Designing a nanobody against a Shewanella outer membrane protein

The target is a Shewanella protein containing an outer membrane beta-barrel domain. Its binding site spans strands and loops and mixes charged, polar and nonpolar side chains.

Target sequence: MIVFDEVTMMKINTILAATLCSSLMVANAQAADVDYFIGAGTGYQTDTINGDVIKDTDGLPIILRAGVVINEQHRVTGTFSYMEDKFSIGEQDYKHEQYSWLVSYDYLIPVAKNTQLFMGVTAGGNDNKVAGKASADFTWGGQAGVTYQWNEHFSSDLGYRYLEQDYSKNGVDIDNSQQVYLTLDYKF

The binder is a 119-residue nanobody, starting from this sequence: EVQLVESGGGVVQPGGSLRLSCAASGFTFSSKYMSWVRQAPGKGPEWVSWISRLGTSTFYADSVKGRFTISRDNSKNTLYLQMNSLRPEDTALYYCATDPGTDDLYDSSSQGTLVTVSS

Backbone model:
């Protein structure tokens, strides 16, 4: 009971920290133009684990995100993703569920009409659940890509994100993740 | 109702300058990307210039780079096009438009302003 509440408190604290950071940015920017957005998408993720030559893990996550764009140049995004991978041992099927919670900053660089490049940094965590056990791993890294504005409301991102893990595991090399993601965003 | 009203056109000699204005009303001007488009007699529309919502980025057709400057004043709901070193081939009817995420290059009822460059 208490253990489950502690995991929930960690998620709440992460969301509160992201909210406070976003509020401080807005409070410090007099006459700032702020655009709000929500978005959804998918991607392709490859994880590399060194130590034993372990195959990259492939997944097609469901991505949900929301955030703000400040003065057309600064984007802060909260991202939630869910990935389900299935595997079999003998004739038993098992599920591996991964939940990701990311906060990102992107700097937007206009390069053509309706087209911007972005580059930025990300930090967050992964919650893994296998057979009822949960683990939370800190992750951080960066991303770059391109955004295209279809109209004043809709845009799409095609991005590449590289993430490292916070821990080394028992002498095993640091895990990293590489993602290619595609999102559709709606701006209010 | 959305309105875009262009002004500042006229007759000018080659090498001259004109400044076009586009007064906007009926919508939140600062939320829209804006463009200038021109249409020469007997020809189709030609995109001229584009400006972001806050004016932090601008783009120009190759035919006008270095001669034309797009700008906006969101406090006055007005879009501008400064045209320098005008050439006879710049003769056209000039329109402002919201940047079309839609099919309609002329997103509003605008009449345009005529620019004639001749000796």
């Amino acid at each position: 009971m208490i253990v489950f509440d502690e995991v929930t408190m960690m998620k709440i604290n992460t969301i509160l920290a992201a909210t406070l950071c976003s509020s401080l940015m807005v409070a410090n920017a007099q006459a700032a133009d702020v655009d709000y957005f929500i978005g959804a998408g998918t991607g392709y993720q490859t994880d590399t684990i060194n130590g034993d030559v372990i195959k990259d893990t492939d997944g097609l996550p469901i991505i949900l995100r929301a955030g703000v764009v400040i003065n057309e140049q600064h984007r802060v995004t909260g991202t939630f993703s869910y990935m389900e991978d299935k595997f079999s041992i003998g004739e038993q099927d098992y599920k591996h569920e991964q939940y990701s919670w990311l906060v990102s900053y992107d700097y937007l660089i206009p390069v053509a009409k309706n087209t911007q490049l972005f580059m930025g940094v990300t930090a967050g965590g992964n919650d893994n659940k296998v057979a009822g056990k949960a683990s939370a791993d800190f992750t951080w890294g960066g991303q770059a890509g391109v955004t295209y504005q279809w109209n004043e409301h809709f845009s799409s991102d095609l991005g590449y994100r590289y993430l490292e893990q916070d821990y080394s595991k028992n002498g095993v090399d640091i895990d990293n993740s590489q993602q290619v993601y595609l999102t559709l965003d709606y701006k209010f | 109702e959305v309105q875009l009203v262009e002004s500042g056109g006229g007759v000018v000699q080659p090498g001259g300058s004109l400044r076009l204005s586009c007064a906007a009303s009926g919508f939140t001007f600062s939320s829209k990307y804006m463009s200038w488009v021109r249409q020469a007699p007997g020809k189709g529309p030609e995109w001229v210039s584009w400006i972001s919502r806050l004016g932090t980025s601008t783009f120009y057709a190759d035919s006008v780079k270095g001669r034309f400057t797009i700008s906006r004043d969101n406090s006055k709901n007005t879009l501008y096009l400064q045209m320098n070193s005008l050439r006879p081939e710049d003769t056209a009817l000039y329109y402002c438009a919201t940047d079309p995420g839609t099919d309609d290059l002329y997103d509003s009822s605008s009449q345009g302003t005529l620019v004639t460059v001749s000796s």

All structures and binding effects here are computed predictions, not experimental findings. Numbering is sequential along each chain, with no antibody scheme. Each mutant is made from, and compared with, the best design so far, called the parent.

True or false: W50D, replacing a binder tryptophan that rests against target K113, strengthens binding?

Result: False; predicted binding gets weaker, and no reliable pose emerges. Aspartate could pair with lysine, but the broad ring probably offers more useful packing.

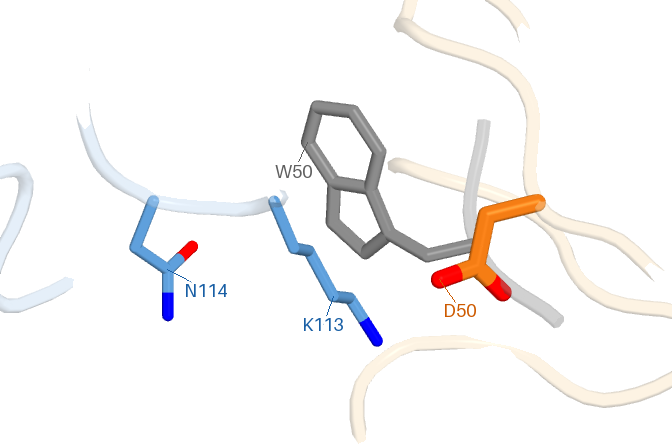
W50D beside target K113 and N114, with the old side chain gray, the new one orange and target residues blue. Each close-up shows one of several predicted models, with close polar atoms joined by dashes; the description keeps to bonds found in a majority of the models.

Binder L54 touches target D33, N71 and E72 and has a backbone hydrogen bond to E72, while binder D99 forms a salt bridge with target K113. What does L54Y/D99E do to binding?

Result: It weakens predicted binding and leaves the pose uncertain. Either the bulky ring or the longer acid might fit poorly.

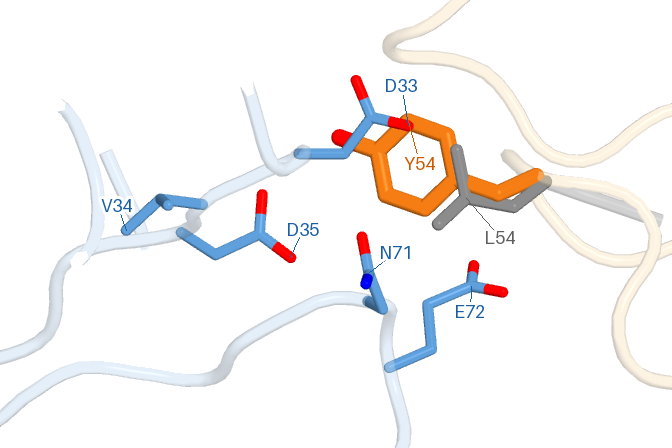
L54Y near target D33, D35, N71 and E72.

How would you rate L54K, which puts a positive charge where leucine meets target D33, N71 and E72?

Result: Very harmful, by prediction, with no dependable pose. Despite the nearby acids, this spot seems to prefer nonpolar packing.

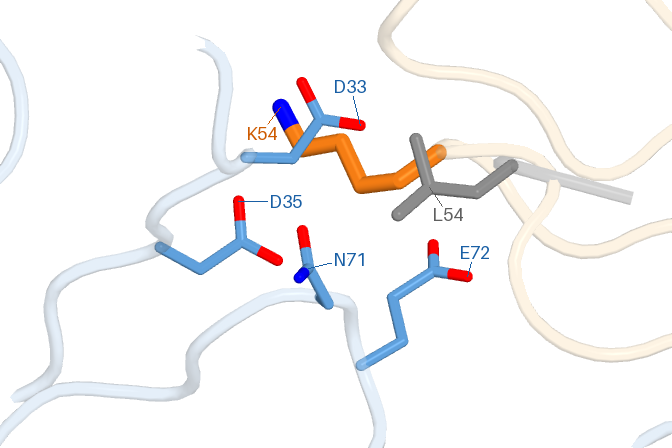
L54K near target D33, D35, N71 and E72.

Binder S57 touches target P110, and binder F59 lies along target P110, V111, A112 and K113. In what direction, if any, would S57V/F59A move binding?

Result: Downward in the prediction, with the new contacts unresolved. Losing the ring is a plausible cause, though valine may contribute.

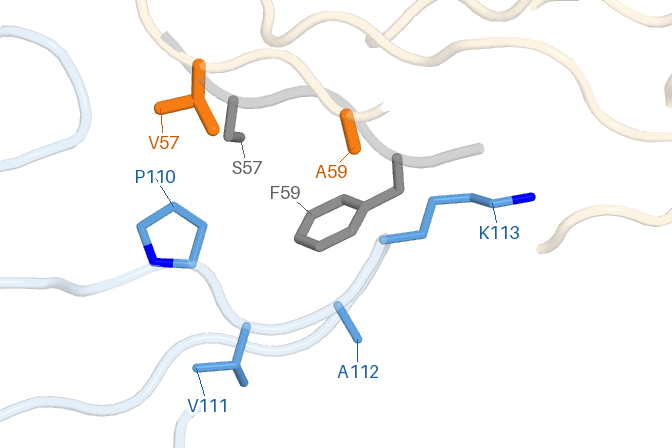
S57V/F59A beside target P110 through K113.

Is it true that S57I, replacing only the serine against target P110, would leave binding unaffected?

Result: No, binding is expected to drop. The pose is uncertain, but a larger, branched side chain may crowd the proline.

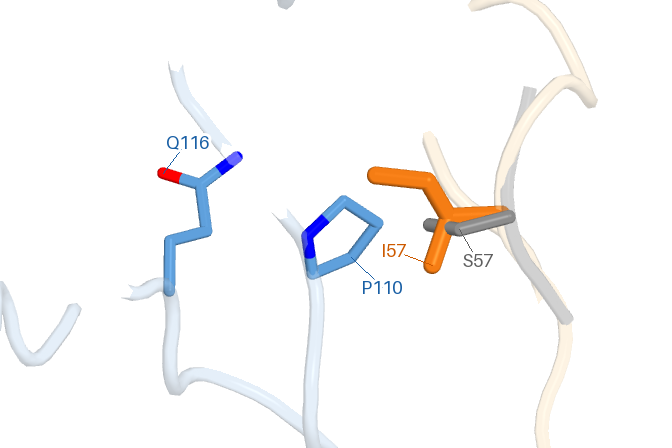
S57I laid onto the parent's pose, near target P110 and Q116.

Binder K32 lies against target E152 in a salt bridge. Does K32R disrupt the association?

Result: No, modelled association is about the same. Arginine keeps both packing and bridge, suggesting that either positive residue serves. The parent retains lysine.

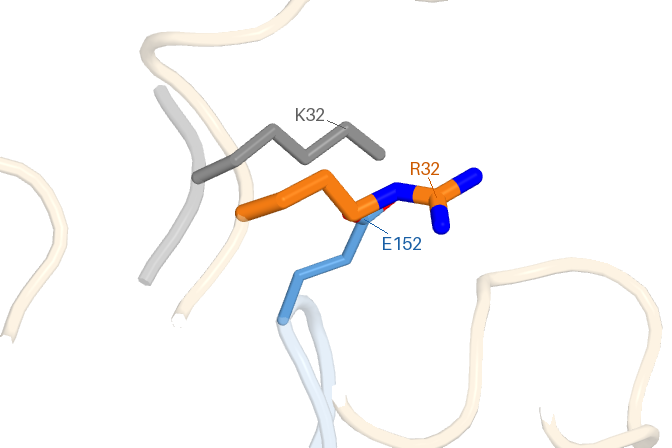
K32R beside target E152.

Binder F59 covers target P110 through K113, while binder G101 only grazes target W150 and N151. True or false: F59M/G101H strengthens binding?

Result: False; predicted binding gets far weaker, without a trustworthy pose. Methionine may be a poor replacement for the flat ring, or histidine may not fit.

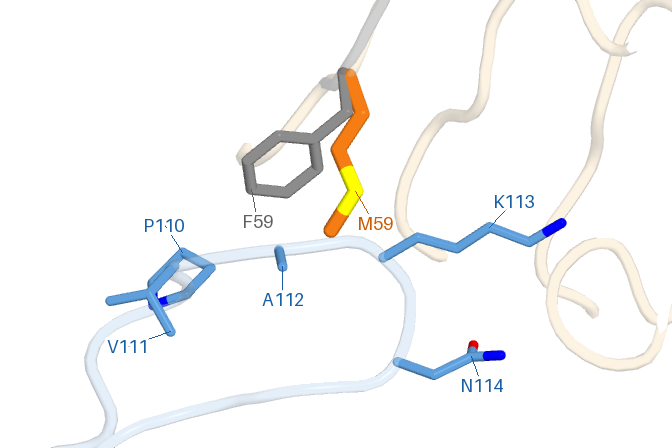
F59M laid onto the parent's pose, beside target P110 through N114.

What does F59R, replacing that same ring along target P110 through K113, do to binding?

Result: It greatly weakens computed binding, and no clear pose emerges. Arginine probably sacrifices nonpolar packing while bringing a like charge toward target K113.

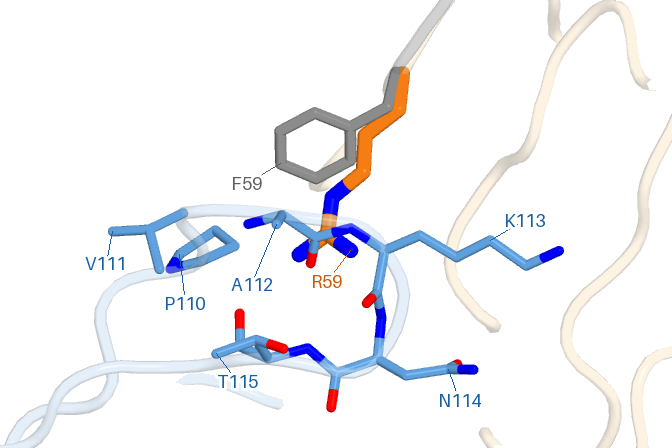
F59R laid onto the parent's pose, beside target P110 through T115.

Binder L54 sits against target D33, N71 and E72, and binder P100 brushes target W150. How would you rate L54K/P100L?

Result: Very harmful, by prediction, with the pose unresolved. L54K was very harmful alone, so this says little about leucine at position 100.

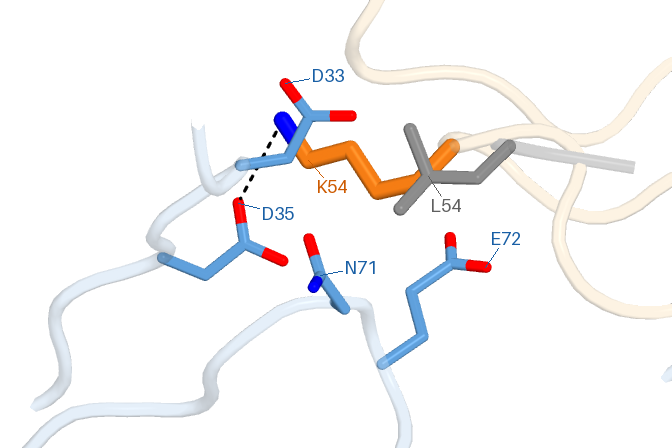
L54K, from the double mutant, near target D33, D35, N71 and E72.

Binder R53 forms salt bridges with target D33, D35 and E72 and a backbone hydrogen bond to E72, though it lies near the positive target K187. In what direction, if any, would R53Y move binding?

Result: Sharply downward in the prediction, with no reliable pose. The acidic cluster probably needs a positive partner, which tyrosine cannot supply.

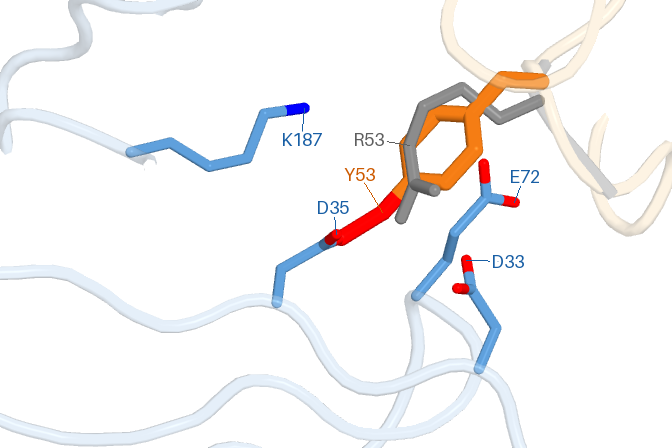
R53Y among target D33, D35, E72 and K187.

Is it true that L54Q, placing a neutral amide where leucine meets target D33, N71 and E72, would leave binding unaffected?

Result: No, binding is expected to drop steeply. The contacts are uncertain, but polarity, even without charge, appears unwelcome here.

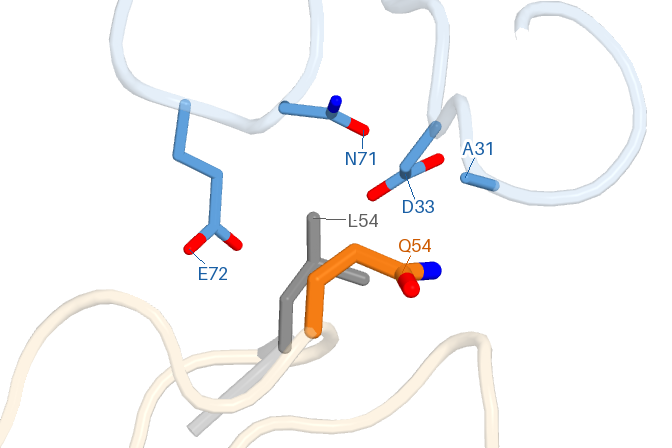
L54Q near target A31, D33, N71 and E72.

Binder S52 and T56 each form a hydrogen bond with target E72. Does S52R/T56Y disrupt the association?

Result: Yes, modelled association is severely disrupted, leaving no dependable pose. Small hydroxyl side chains probably fit around the glutamate better than bulky ones, though neither substitution can be singled out.

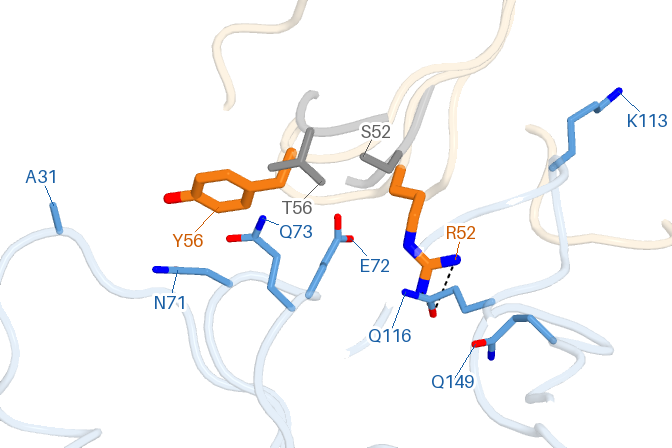
S52R/T56Y with target residues including N71, E72 and Q73.

True or false: L54I, swapping the leucine against target D33, N71 and E72 for its isomer, strengthens binding?

Result: True, predicted binding improves, and this mutant becomes the parent. Isoleucine keeps the same neighbors and backbone hydrogen bond, so the contacts do not explain the gain. Branching nearer the backbone may steady the loop while preserving nonpolar packing.

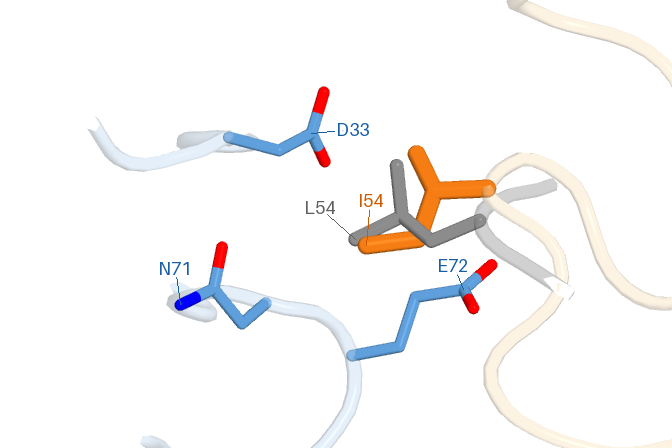
L54I against target D33, N71 and E72.

What does T56R, replacing the threonine that hydrogen-bonds to target E72, do to binding?

Result: Nothing notable; computed binding holds steady. Arginine lies against target E72 and Q73 and hydrogen-bonds to Q73, perhaps offsetting the lost bond. The parent keeps threonine.

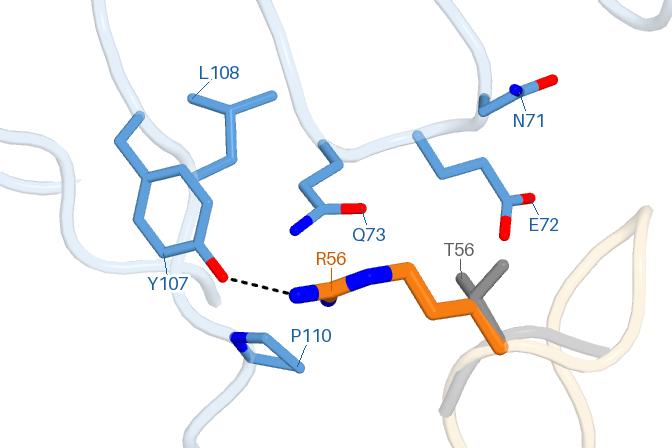
T56R with target residues including E72, Q73 and P110.

Binder S31 makes only glancing contact with target E152. How would you rate S31H?

Result: Neutral, by prediction, so serine stays. Histidine also just skims that glutamate, suggesting a position at the edge of the interface.

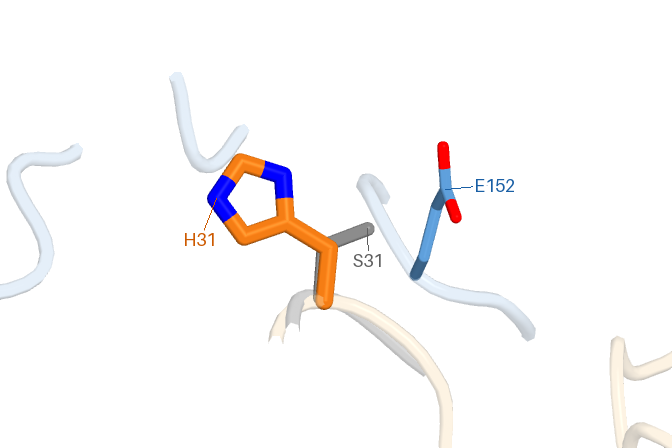
S31H near target E152.

In the current parent, binder P100 rests against target N151. In what direction, if any, would P100S move binding?

Result: Upward in the prediction, and the substitution joins L54I in the parent. Serine touches target E152, while binder T102 gains a backbone-to-backbone hydrogen bond with target W150 and a hydrogen bond to target N151. Binder D103 also settles against that asparagine. Removing the rigid proline may let the loop fit more closely.

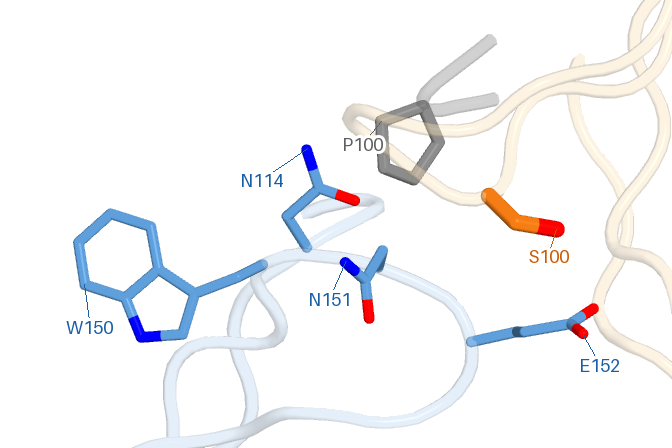
P100S near target N114, W150, N151 and E152.

Binder R53 bridges target D33, D35 and E72, while binder G101 scarcely reaches target W150 and N151. Is it true that R53K/G101L would leave binding unaffected?

Result: No, binding is expected to rise, and both substitutions enter the parent. Lysine keeps the bridges to target D33 and D35 and the backbone bond to E72, but loses the E72 bridge. Leucine nestles against target K113, Q149 and N151, with a backbone hydrogen bond to target N114. Binder T102 loses both its new bonds, and binder K32 its packing on target E152. The leucine's contacts may outweigh these losses, but neither substitution is tested alone.

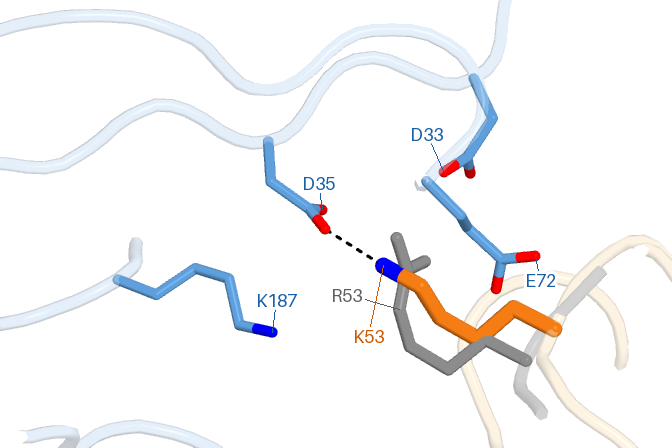
R53K among target D33, D35, E72 and K187.

Binder T56 still hydrogen-bonds to target E72. Does T56R disrupt the association in this parent?

Result: Yes, modelled association is severely disrupted, so threonine stays. Arginine touches target E72, Q73 and P110 and hydrogen-bonds to target Y107 and the backbone of L108, while binder L101 loses its packing on target N151. These contacts do not readily explain so large a drop. The substitution was neutral earlier, so the intervening changes may have left less room to accommodate it.

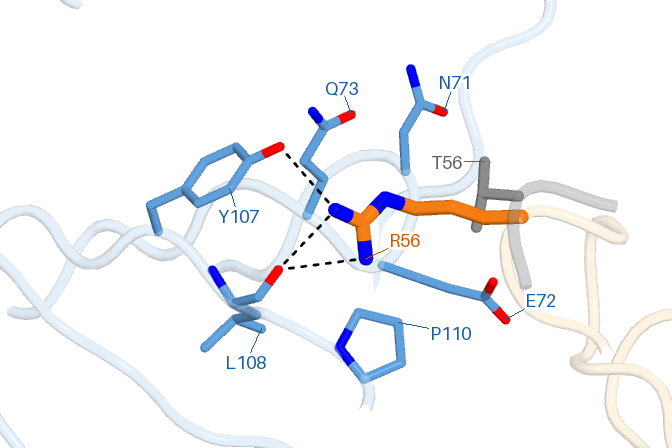
T56R with target residues including E72, Q73, Y107, L108 and P110.

The best design is R53K/L54I/P100S/G101L. It is predicted to bind far better than the start, with moderate confidence in its modelled interface.

Final sequence: EVQLVESGGGVVQPGGSLRLSCAASGFTFSSKYMSWVRQAPGKGPEWVSWISKIGTSTFYADSVKGRFTISRDNSKNTLYLQMNSLRPEDTALYYCATDSLTDDLYDSSSQGTLVTVSS

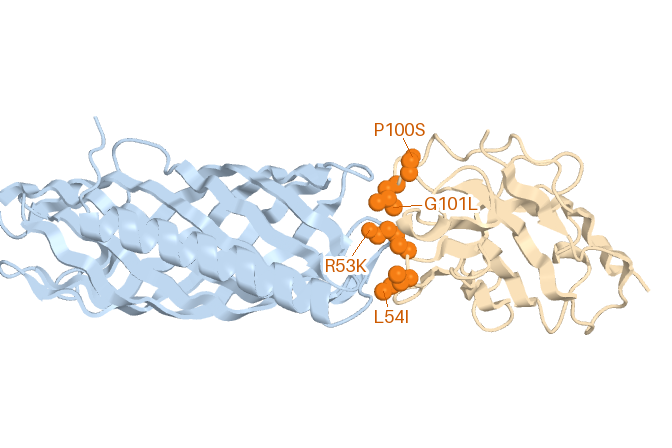
The final complex, with the target pale blue, the binder pale orange and side chains that differ from the start as orange spheres.

Against target D33, D35 and E72, the predictions favor a positive side chain at binder position 53, a compact nonpolar one at 54, with isoleucine the best tried, and small hydroxyl residues at 52 and 56. Along target P110 through K113, they favor keeping binder W50 and F59 aromatic and S57 small, with binder D99 and Y106 providing polar partners for target K113. Around target Q149 through E152, they favor serine at binder position 100 and leucine at 101, the latter seen only alongside K53, and accept lysine or arginine at 32.

The predictions argue against losing the charge at binder position 53 or the rings at 50 and 59, placing polar side chains at 54, and adding bulk at 57. Arginine at 56 is also best avoided: a substitution tolerated in one parent can be costly in another.